Engineer: The target is a Peptidase A2 domain-containing protein from a Dehalococcoidia bacterium, and the binder is an antibody Fv, numbered straight along each chain.
Target: MIRGYFLPTNQEAPPPYVIGLIDIPEVGVVGMEVRFLIDTGSDRTLIGDIDSDRMARYYSVNAGNLDEGVPSQGIGGIVSTREAQATLQLEDFSTSLKIDILQPIPGQQPTVPSLLGRDVLSHFALFMEDRTSRVLLLEPAEADNLQVA
Starting design: VH: EVQLVESGGALVQPGRSLRLSCAASGFTFSNYGMHWVRQAPGKGLEWVSGIRNKGDLIGYADSVKGRFTISRDNAKNSLYLQVNSLRAEDTALYYCVKNGPGGRGGVGGLILFGYWGQGTLVTVSS VL: DIVMTQFPLSLPVTPGEPASISCRSSQSDPNGQMAAFIDWYLQKPGQSPQLLIYLLSRRASGVPDRFSGSGSGTDFTLKISRVEAEDVGVYYCMQRFYGRTFGQGTRLEIK

The predicted pose of the binder on its target:
């Protein structure tokens, strides 16, 4: 069982998240804690430009030397991503994956959070209950035995 | 019960070296990240260094990079800090710290300073 | 380097009354990410520090519910709803989003 959270906020729909530990050896980032928003609409897990900017500042590595990722198109034009081989750890769960890293745009405030996509989420049953502030990533056996009180 | 017992602190002259040790018991040592945190007399807390459960990832505070070396021996349930080129500002009580509570095997999940030893005192004076 | 500034530095309190300790980051956090990486520690007299609050607002095991943490942006607060004699000590906030940095400490004392 991996426990997630909703932010303690007065927002109408606070986002669900989990804290994960990411290793990206190619750029010398090891043991970086990341707040991942749970995003069932994303195919792949993303390091957003907020965390890639933090990664560049703190871990002394520019992610721009990684293999180029698949370009993403959004409102306002094409954004640049890079990809890297990473290890993600969520409590006792660990997986190796190709992670996308969104590059910060020079001179612009980073605004994109990191997202946990279906490449990781597909290992679990996702349980979310706003009324009790519960966010759980469950293994199949745990989901089969889930008791809702 | 988690127990962390530090040793090796001493009074030394500037420029000398010491080796601090921490004997761990009451948990599976090889499953958890470990840290050193120091506290100068009458002052606050300062993180010094951390090491992943397998010893393959190491971090240092900028104030000690190049002078201090953290290591661990999982067969002996022991954490070490080699402190070289000691300066007056390194005078402190050095705590051994186990990752947790809620931390999972190794570097998984959260990196929290959950369990602290009693500390070993390093005094650097001429 | 990022600095965590606590205030007040000394907090005399009458038992049974509330207490509030503030912690402020020198680093701007316009996206609110740092709040998820704020922890609080208590060092009782003659003891080693102990984890009190983690992930901004979650109490560590065995911590009474009179302790609560909150905050946003660069401003974080630890509250004690009713101070008891056993709460005496030095309280440290800590951020672990931009490295690992403790505040300078707040000494809580009984009047």
């Amino acid at each position: 069982m991996i426990r997630g959270y909703f932010l303690p906020t007065n927002q109408e729909a606070p986002p669900p998240y989990v804290i994960g530990l990411i290793d990206i050896p190619e750029v010398g980032v090891v043991g970086m804690e990341v707040r991942f928003l749970i995003d069932t609409g994303s195919d792949r897990t993303l390091i957003g430009d907020i965390d890639s900017d933090r990664m560049a500042r703190y871990y002394s590595v520019n992610a721009g030397n990684l293999d180029e990722g698949v370009p993403s198109q959004g409102i306002g034009g094409i954004v640049s991503t890079r990809e890297a081989q990473a290890t993600l750890q969520l409590e006792d769960f660990s997986t190796s994956l190709k992670i996308d890293i969104l590059q910060p745009i020079p001179g612009q405030q980073p605004t994109v959070p990191s997202l946990l996509g279906r490449d990781v989420l597909s290992h679990f049953a996702l349980f979310m209950e706003d009324r009790t502030s519960r966010v759980l990533l469950l293994e199949p056996a745990e989901a089969d035995n889930l008791q809702v009180a | 019960e988690v127990q962390l017992v530090e040793s090796g602190g001493a009074l030394v002259q500037p420029g000398r070296s010491l080796r601090l040790s921490c004997a761990a018991s009451g948990f599976t040592f090889s499953n958890y990240g470990m840290h050193w945190v120091r506290q100068a007399p009458g002052k606050g807390l300062e993180w010094v260094s951390g090491i992943r459960n397998k010893g393959d990832l190491i971090g240092y505070a900028d104030s000690v990079k190049g002078r201090f070396t953290i290591s661990r021996d999982n067969a002996k349930n022991s954490l070490y800090l080699q402190v070289n080129s000691l300066r007056a500002e390194d005078t402190a009580l050095y705590y051994c710290v186990k990752n947790g509570p809620g931390g999972r095997g190794g570097v998984g999940g959260l990196i929290l300073f959950g369990y602290w030893g009693q500390g070993t005192l390093v005094t650097v004076s001429s | 380097d990022i600095v965590m500034t606590q205030f007040p530095l000394s907090l005399p309190v009458t038992p049974g009354e509330p207490a509030s300790i503030s912690c402020r980051s020198s680093q701007s956090d316009p996206n609110g990410q740092m709040a998820a990486f704020i922890d609080w520690y208590l060092q009782k007299p003659g003891q080693s520090p102990q984890l009190l609050i983690y992930l901004l607002s979650r109490r560590a095991s065995g911590v009474p519910d009179r302790f609560s943490g909150s905050g946003s942006g660069t401003d974080f607060t630890l509250k004690i709803s009713r101070v008891e004699a056993e709460d005496v000590g030095v309280y440290y906030c800590m951020q672990r989003f931009y490295g690992r940095t403790f505040g300078q400490g707040t000494r809580l004392e009984i009047k």
Every structure and every outcome discussed here is computed, not measured in a laboratory. The first round combines heavy G109A, light G32L and light R96N. What do the old residues touch, and what happens?

Analyst: Heavy G109, in CDR-H3, lightly contacts the target's I19, L21, E33 and E91. Light G32, in CDR-L1, grazes the target's R35, and light R96, in CDR-L3, forms a salt bridge with the target's E33. Computed binding goes down by a large margin, so the starting design remains the running best. The variant has no reliable predicted pose, so its new contacts can't be read. One likely factor is that N96 carries no charge to pair with the target's E33, though the round can't separate the three mutations.

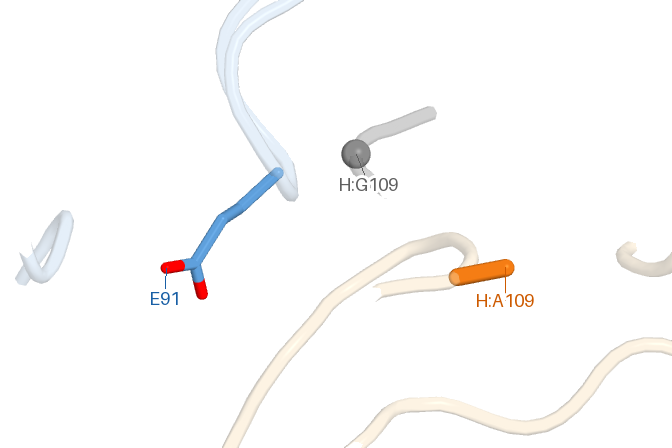
Close-up of heavy G109A laid onto the earlier design's pose, with the old side chain in gray, the new one in orange and the target's E91 in blue. Here and below, any dashes link polar atoms that lie close in one sampled model; the text follows the consensus of the predictions, so the two can differ.

Engineer: Next, heavy G108K + light R96Y, again on the starting design. What does that do?

Analyst: Heavy G108, also in CDR-H3, sits lightly against the target's L21, Q89 and E91, while light R96 holds the same salt bridge with the target's E33. The pair is predicted to diminish binding greatly, and the running best doesn't change. Again the model offers no dependable pose. Tyrosine is bulky and aromatic but has no positive charge, so losing the partner of the target's E33 may contribute here too. How much K108 adds to the fall is unknown.

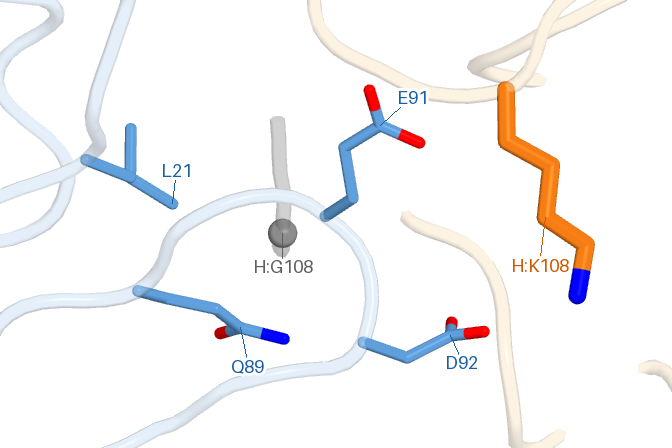
Close-up of heavy G108K laid onto the earlier design's pose, with the target's L21, Q89, E91 and D92.

Engineer: Now three light-chain mutations together: L55I + F97L + Y98S. What is at stake at those positions?

Analyst: L55, in CDR-L2, packs against the target's Y5. In CDR-L3, F97 packs on the target's R54 and hydrogen-bonds to it through its own backbone, and Y98 lies against the target's R54 and Y58. Predicted binding is weaker, and the starting design stays in place. The new contacts can't be trusted in this model either. Serine is small and has no aromatic ring to cover R54 and Y58, which is a plausible reason, but the three changes came as a set.

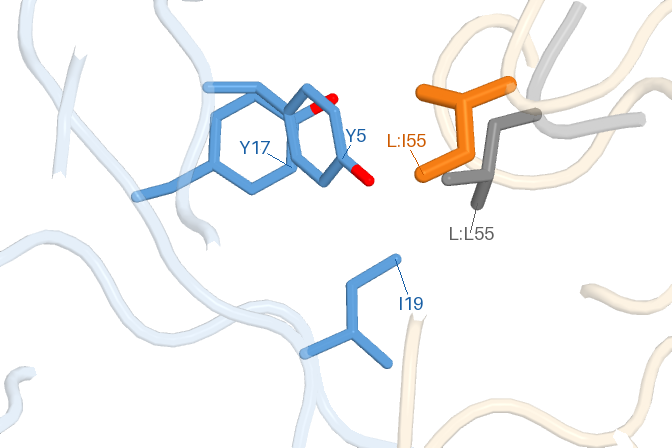
Close-up of light L55I, with the target's Y5, Y17 and I19.

Engineer: A single mutation this time, heavy L110V. Does one carbon matter?

Analyst: L110, in CDR-H3, packs on the target's I19. With valine there, computed binding goes down, so leucine stays. V110 only grazes the target's Y5 and I19. Light R100 gains a salt bridge with the target's E33, yet that doesn't make up the difference. The shorter side chain probably leaves less apolar contact with I19.

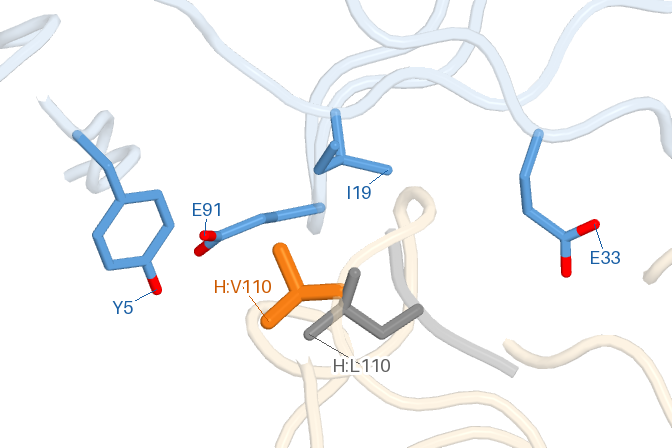
Close-up of heavy L110V, with the target's Y5, I19, E33 and E91.

Engineer: Light F97L comes back, now by itself. What does it do alone?

Analyst: F97 is the residue that packs on the target's R54 and gives it a backbone hydrogen bond. Predicted binding is essentially unchanged, and the mutation isn't carried forward. L97 still packs on R54 but no longer shows the backbone hydrogen bond, while the backbone of light G32 gains one to the target's R35. Leucine presumably keeps enough apolar surface to hold the position. That makes F97L an unlikely sole cause of the loss seen when it was joined to L55I and Y98S.

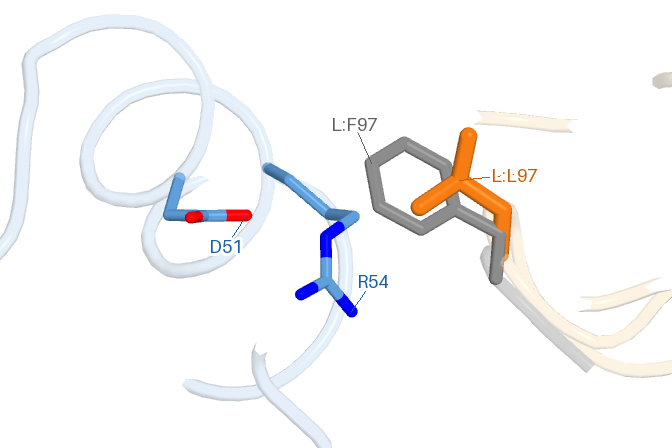
Close-up of light F97L, with the target's D51 and R54.

Engineer: Back to the heavy chain for R104G + I111N. What do those two residues do in the running best?

Analyst: Both are in CDR-H3. R104 makes a salt bridge with the target's D92. I111 packs on the target's L21 and E33 and hydrogen-bonds to E33 through its backbone. The double mutation is predicted to diminish binding, and the running best holds. No trustworthy pose shows what replaces those contacts. Glycine gives up the charge facing D92, and asparagine puts a polar group where an apolar one met L21. Either could matter, and this round doesn't tell them apart.

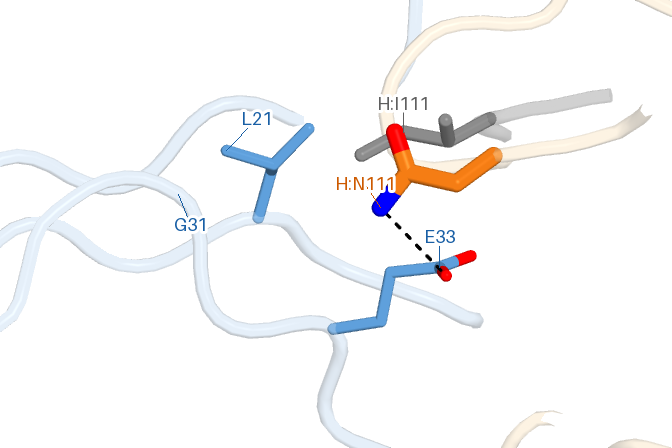
Close-up of heavy I111N, with the target's L21, G31 and E33.

Engineer: Then heavy P101I + light F97Y. One of those positions is familiar.

Analyst: Heavy P101, in CDR-H3, has no steady contact with the target; light F97 packs on R54 as before. Computed binding goes up, and both mutations are carried forward in a new running best. Y97 keeps the packing and the backbone hydrogen bond to the target's R54, and adds side-chain hydrogen bonds to D51 and R54. Light Q33 now hydrogen-bonds to the target's R35 instead of packing on it. Tyrosine's hydroxyl is the likeliest source of the gain, although I101, which also lacks steady contact, can't be ruled out.

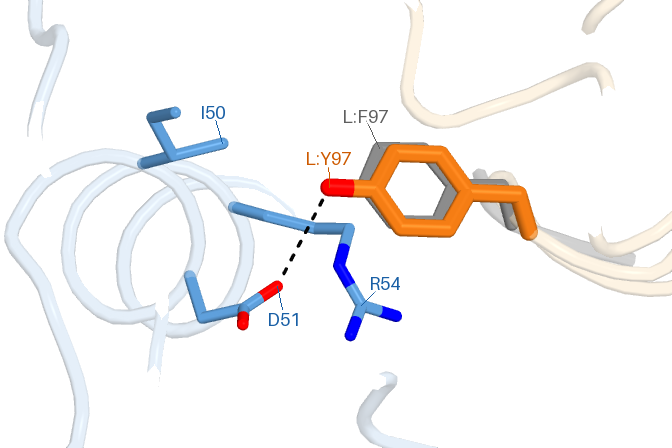
Close-up of light F97Y, with the target's I50, D51 and R54.

Engineer: On that design, light N31L + L55Y. What are they replacing?

Analyst: N31, in CDR-L1, packs on the target's I50, and its side chain hydrogen-bonds to the backbone of P110. L55 packs on the target's Y5. Together the changes make predicted binding weaker, so neither is kept. L31 packs on the target's I50 and P113, and Y55 shifts to I19. Light P30 gains packing on I50 and light Q33 on R35, but Q33 leaves I50, heavy L110 loses I19, and heavy I111 loses its backbone hydrogen bond to the target's E33. A leucine side chain can't hydrogen-bond to P110, which may be part of the cost.

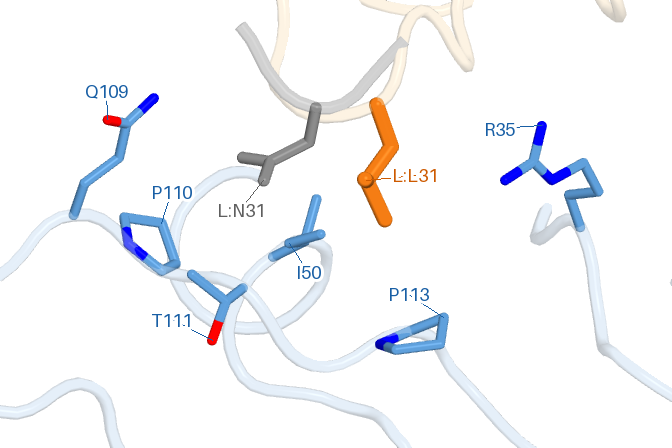
Close-up of light N31L, with the target's R35, I50, Q109, P110, T111 and P113.

Engineer: Heavy I58S + light L56F next, both in the second CDR loops. Any effect?

Analyst: Heavy I58 only skims the target's V30, and light L56 has no steady contact. Computed binding stays about level, and the running best is left as it is. F56 now packs on the target's P8, whereas S58 touches nothing steadily and light Q33 loses its hydrogen bond to the target's R35. Perhaps the new apolar contact and the losses offset each other.

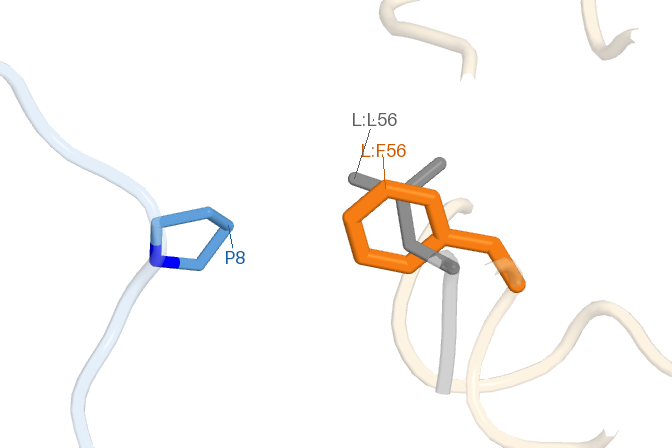
Close-up of light L56F, with the target's P8.

Engineer: A triple now: heavy G109N + light R58S + light Y98D. What does each old residue contribute?

Analyst: Heavy G109 makes light contact with the target's I19, G20, L21, E33, L90 and E91. Light R58, in CDR-L2, packs on Y5, and light Y98 packs on R54 and Y58. Predicted binding is weaker, and none of the three is adopted. That happens despite new contacts: N109 hydrogen-bonds to the backbone of the target's I19 and packs on L21, L90 and E91, while light A36, Y54 and L55 pack on R35, Y5 and I19. On the other side, S58 merely brushes Y5, and D98 packs on Y58 but not R54. Losing the aromatic ring at 98 is one possible reason.

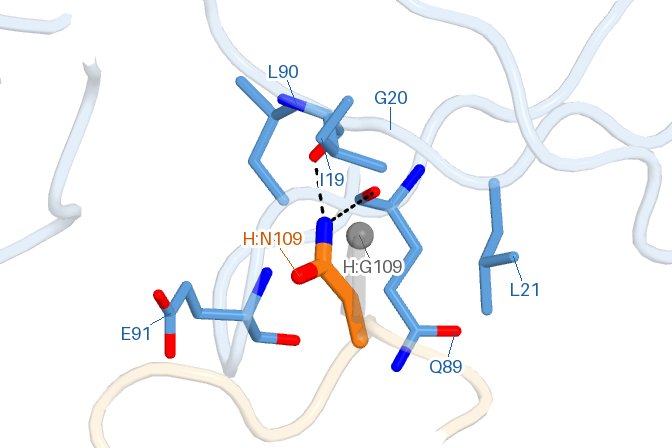
Close-up of heavy G109N, with the target's I19, G20, L21, Q89, L90 and E91.

Engineer: Light Q33E, alone. The shape barely changes, but the charge does.

Analyst: Q33, in CDR-L1, hydrogen-bonds to the target's R35 and packs on I50. The swap is predicted to boost binding, and E33 joins the running best. It forms a salt bridge with the target's R35 and still packs on I50. Nearby, the backbones of light P30 and G99 gain hydrogen bonds to the target's Q109 and Y58, and light A36 packs on R35. A negative charge opposite an arginine is the natural explanation.

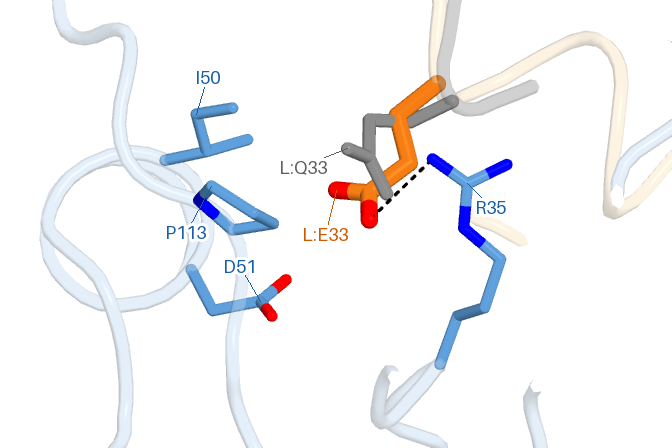
Close-up of light Q33E, with the target's R35, I50, D51 and P113.

Engineer: Three heavy-chain mutations follow: N31D + D56N + R104V. R104 started out paired with the target's D92, didn't it?

Analyst: It did, but in the running best R104 has no steady contact with the target, and neither do N31 in CDR-H1 or D56 in CDR-H2. Computed binding goes up, and all three mutations are carried forward. D31 and N56 still touch nothing steadily, and V104 only grazes the target's R3 and Y5. Heavy V107 now packs on the target's E91 and D92, while light P30 loses its backbone hydrogen bond to Q109. These contacts don't fully explain the gain, nor do they show which mutation brings it.

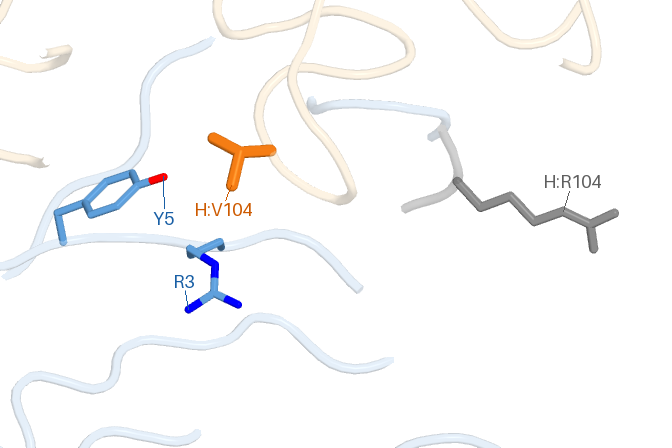
Close-up of heavy R104V, the old binder laid onto the new pose, with the target's R3 and Y5.

Engineer: Heavy I58 returns, this time as I58A alone. What changes?

Analyst: I58 lightly touches the target's V30 and G31. With alanine, predicted binding is weaker, so isoleucine stays. A58 keeps only a faint contact with V30, even as heavy L57 gains packing on the target's D23. The smaller side chain likely gives up some apolar contact. I58S showed no net loss earlier, but it came with L56F, whose new contact with P8 could have masked a cost.

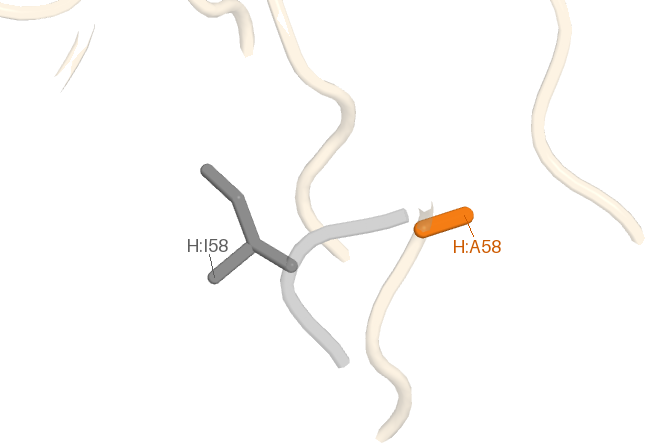
Close-up of heavy I58A, the old binder laid onto the new pose, with no target residue near enough to be drawn.

Engineer: And heavy G106R + light E33S + light R100Q?

Analyst: Heavy G106 hydrogen-bonds through its backbone to the target's E91. Light E33 holds the salt bridge with the target's R35 and packs on I50, though it also sits near the like-charged D51. Light R100's side chain hydrogen-bonds to the backbone of the target's G31. Computed binding goes down, and the running best stands. R106 keeps its backbone bond, but S33 only skims R35 and I50, and Q100 has no steady contact. Serine's lack of charge probably matters, though the other two changes may share the blame.

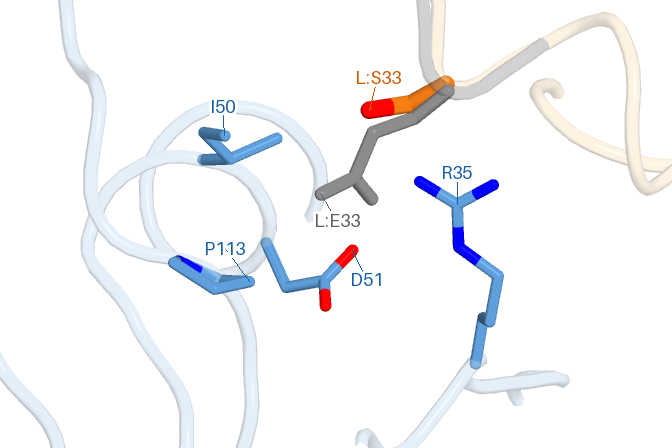
Close-up of light E33S, with the target's R35, I50, D51 and P113.

Engineer: So which design finishes on top?

Analyst: The one carrying heavy N31D, D56N, P101I and R104V with light Q33E and F97Y. Its predicted binding is far stronger than the starting design's, and its modelled interface is confident.
Final design: VH: EVQLVESGGALVQPGRSLRLSCAASGFTFSDYGMHWVRQAPGKGLEWVSGIRNKGNLIGYADSVKGRFTISRDNAKNSLYLQVNSLRAEDTALYYCVKNGIGGVGGVGGLILFGYWGQGTLVTVSS VL: DIVMTQFPLSLPVTPGEPASISCRSSQSDPNGEMAAFIDWYLQKPGQSPQLLIYLLSRRASGVPDRFSGSGSGTDFTLKISRVEAEDVGVYYCMQRYYGRTFGQGTRLEIK

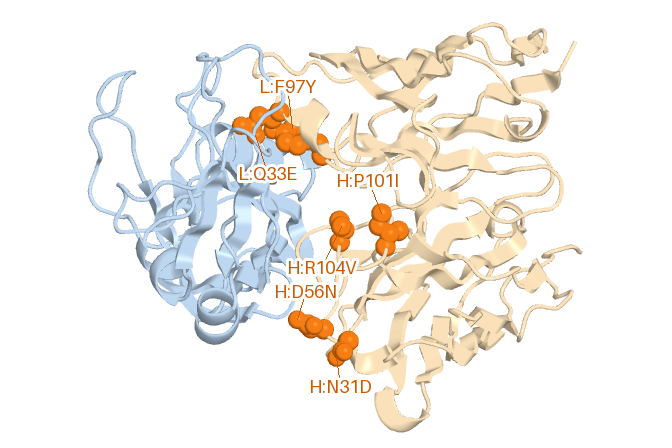
The whole final complex, with the target in pale blue, the binder in pale orange and the side chains that differ from the start as orange spheres.

Engineer: What, then, does this target want from a binder?

Analyst: The predictions favor matching its charges first. Light 33 should be negative to meet the target's R35, the best-isolated lesson here. Light 96 should stay arginine opposite the target's E33: both rounds that removed it fell sharply, though always with other mutations. Heavy R52, never varied, pairs with the target's D23 in the same way.

Next come the apolar and aromatic contacts. Heavy 110 favors leucine against I19, and heavy 58 favors isoleucine over alanine near V30. Heavy 111 probably wants an apolar side chain by L21, and light 55 a leucine against Y5, but neither was tested alone. Light 97 tolerates leucine and seems to do best as tyrosine, which can both pack on R54 and hydrogen-bond. Light 98 likely needs its aromatic ring over R54 and Y58, and light N31 its hydrogen bond to P110, again with doubt from paired changes.

Avoid crowding the heavy glycines at 106, 108 and 109 near E91, since every round that replaced one lost predicted binding, always in company. Heavy 104 doesn't have to be arginine, as valine sits in the best design. Finally, a new contact is no guarantee: several variants gained some and were still predicted to bind less well.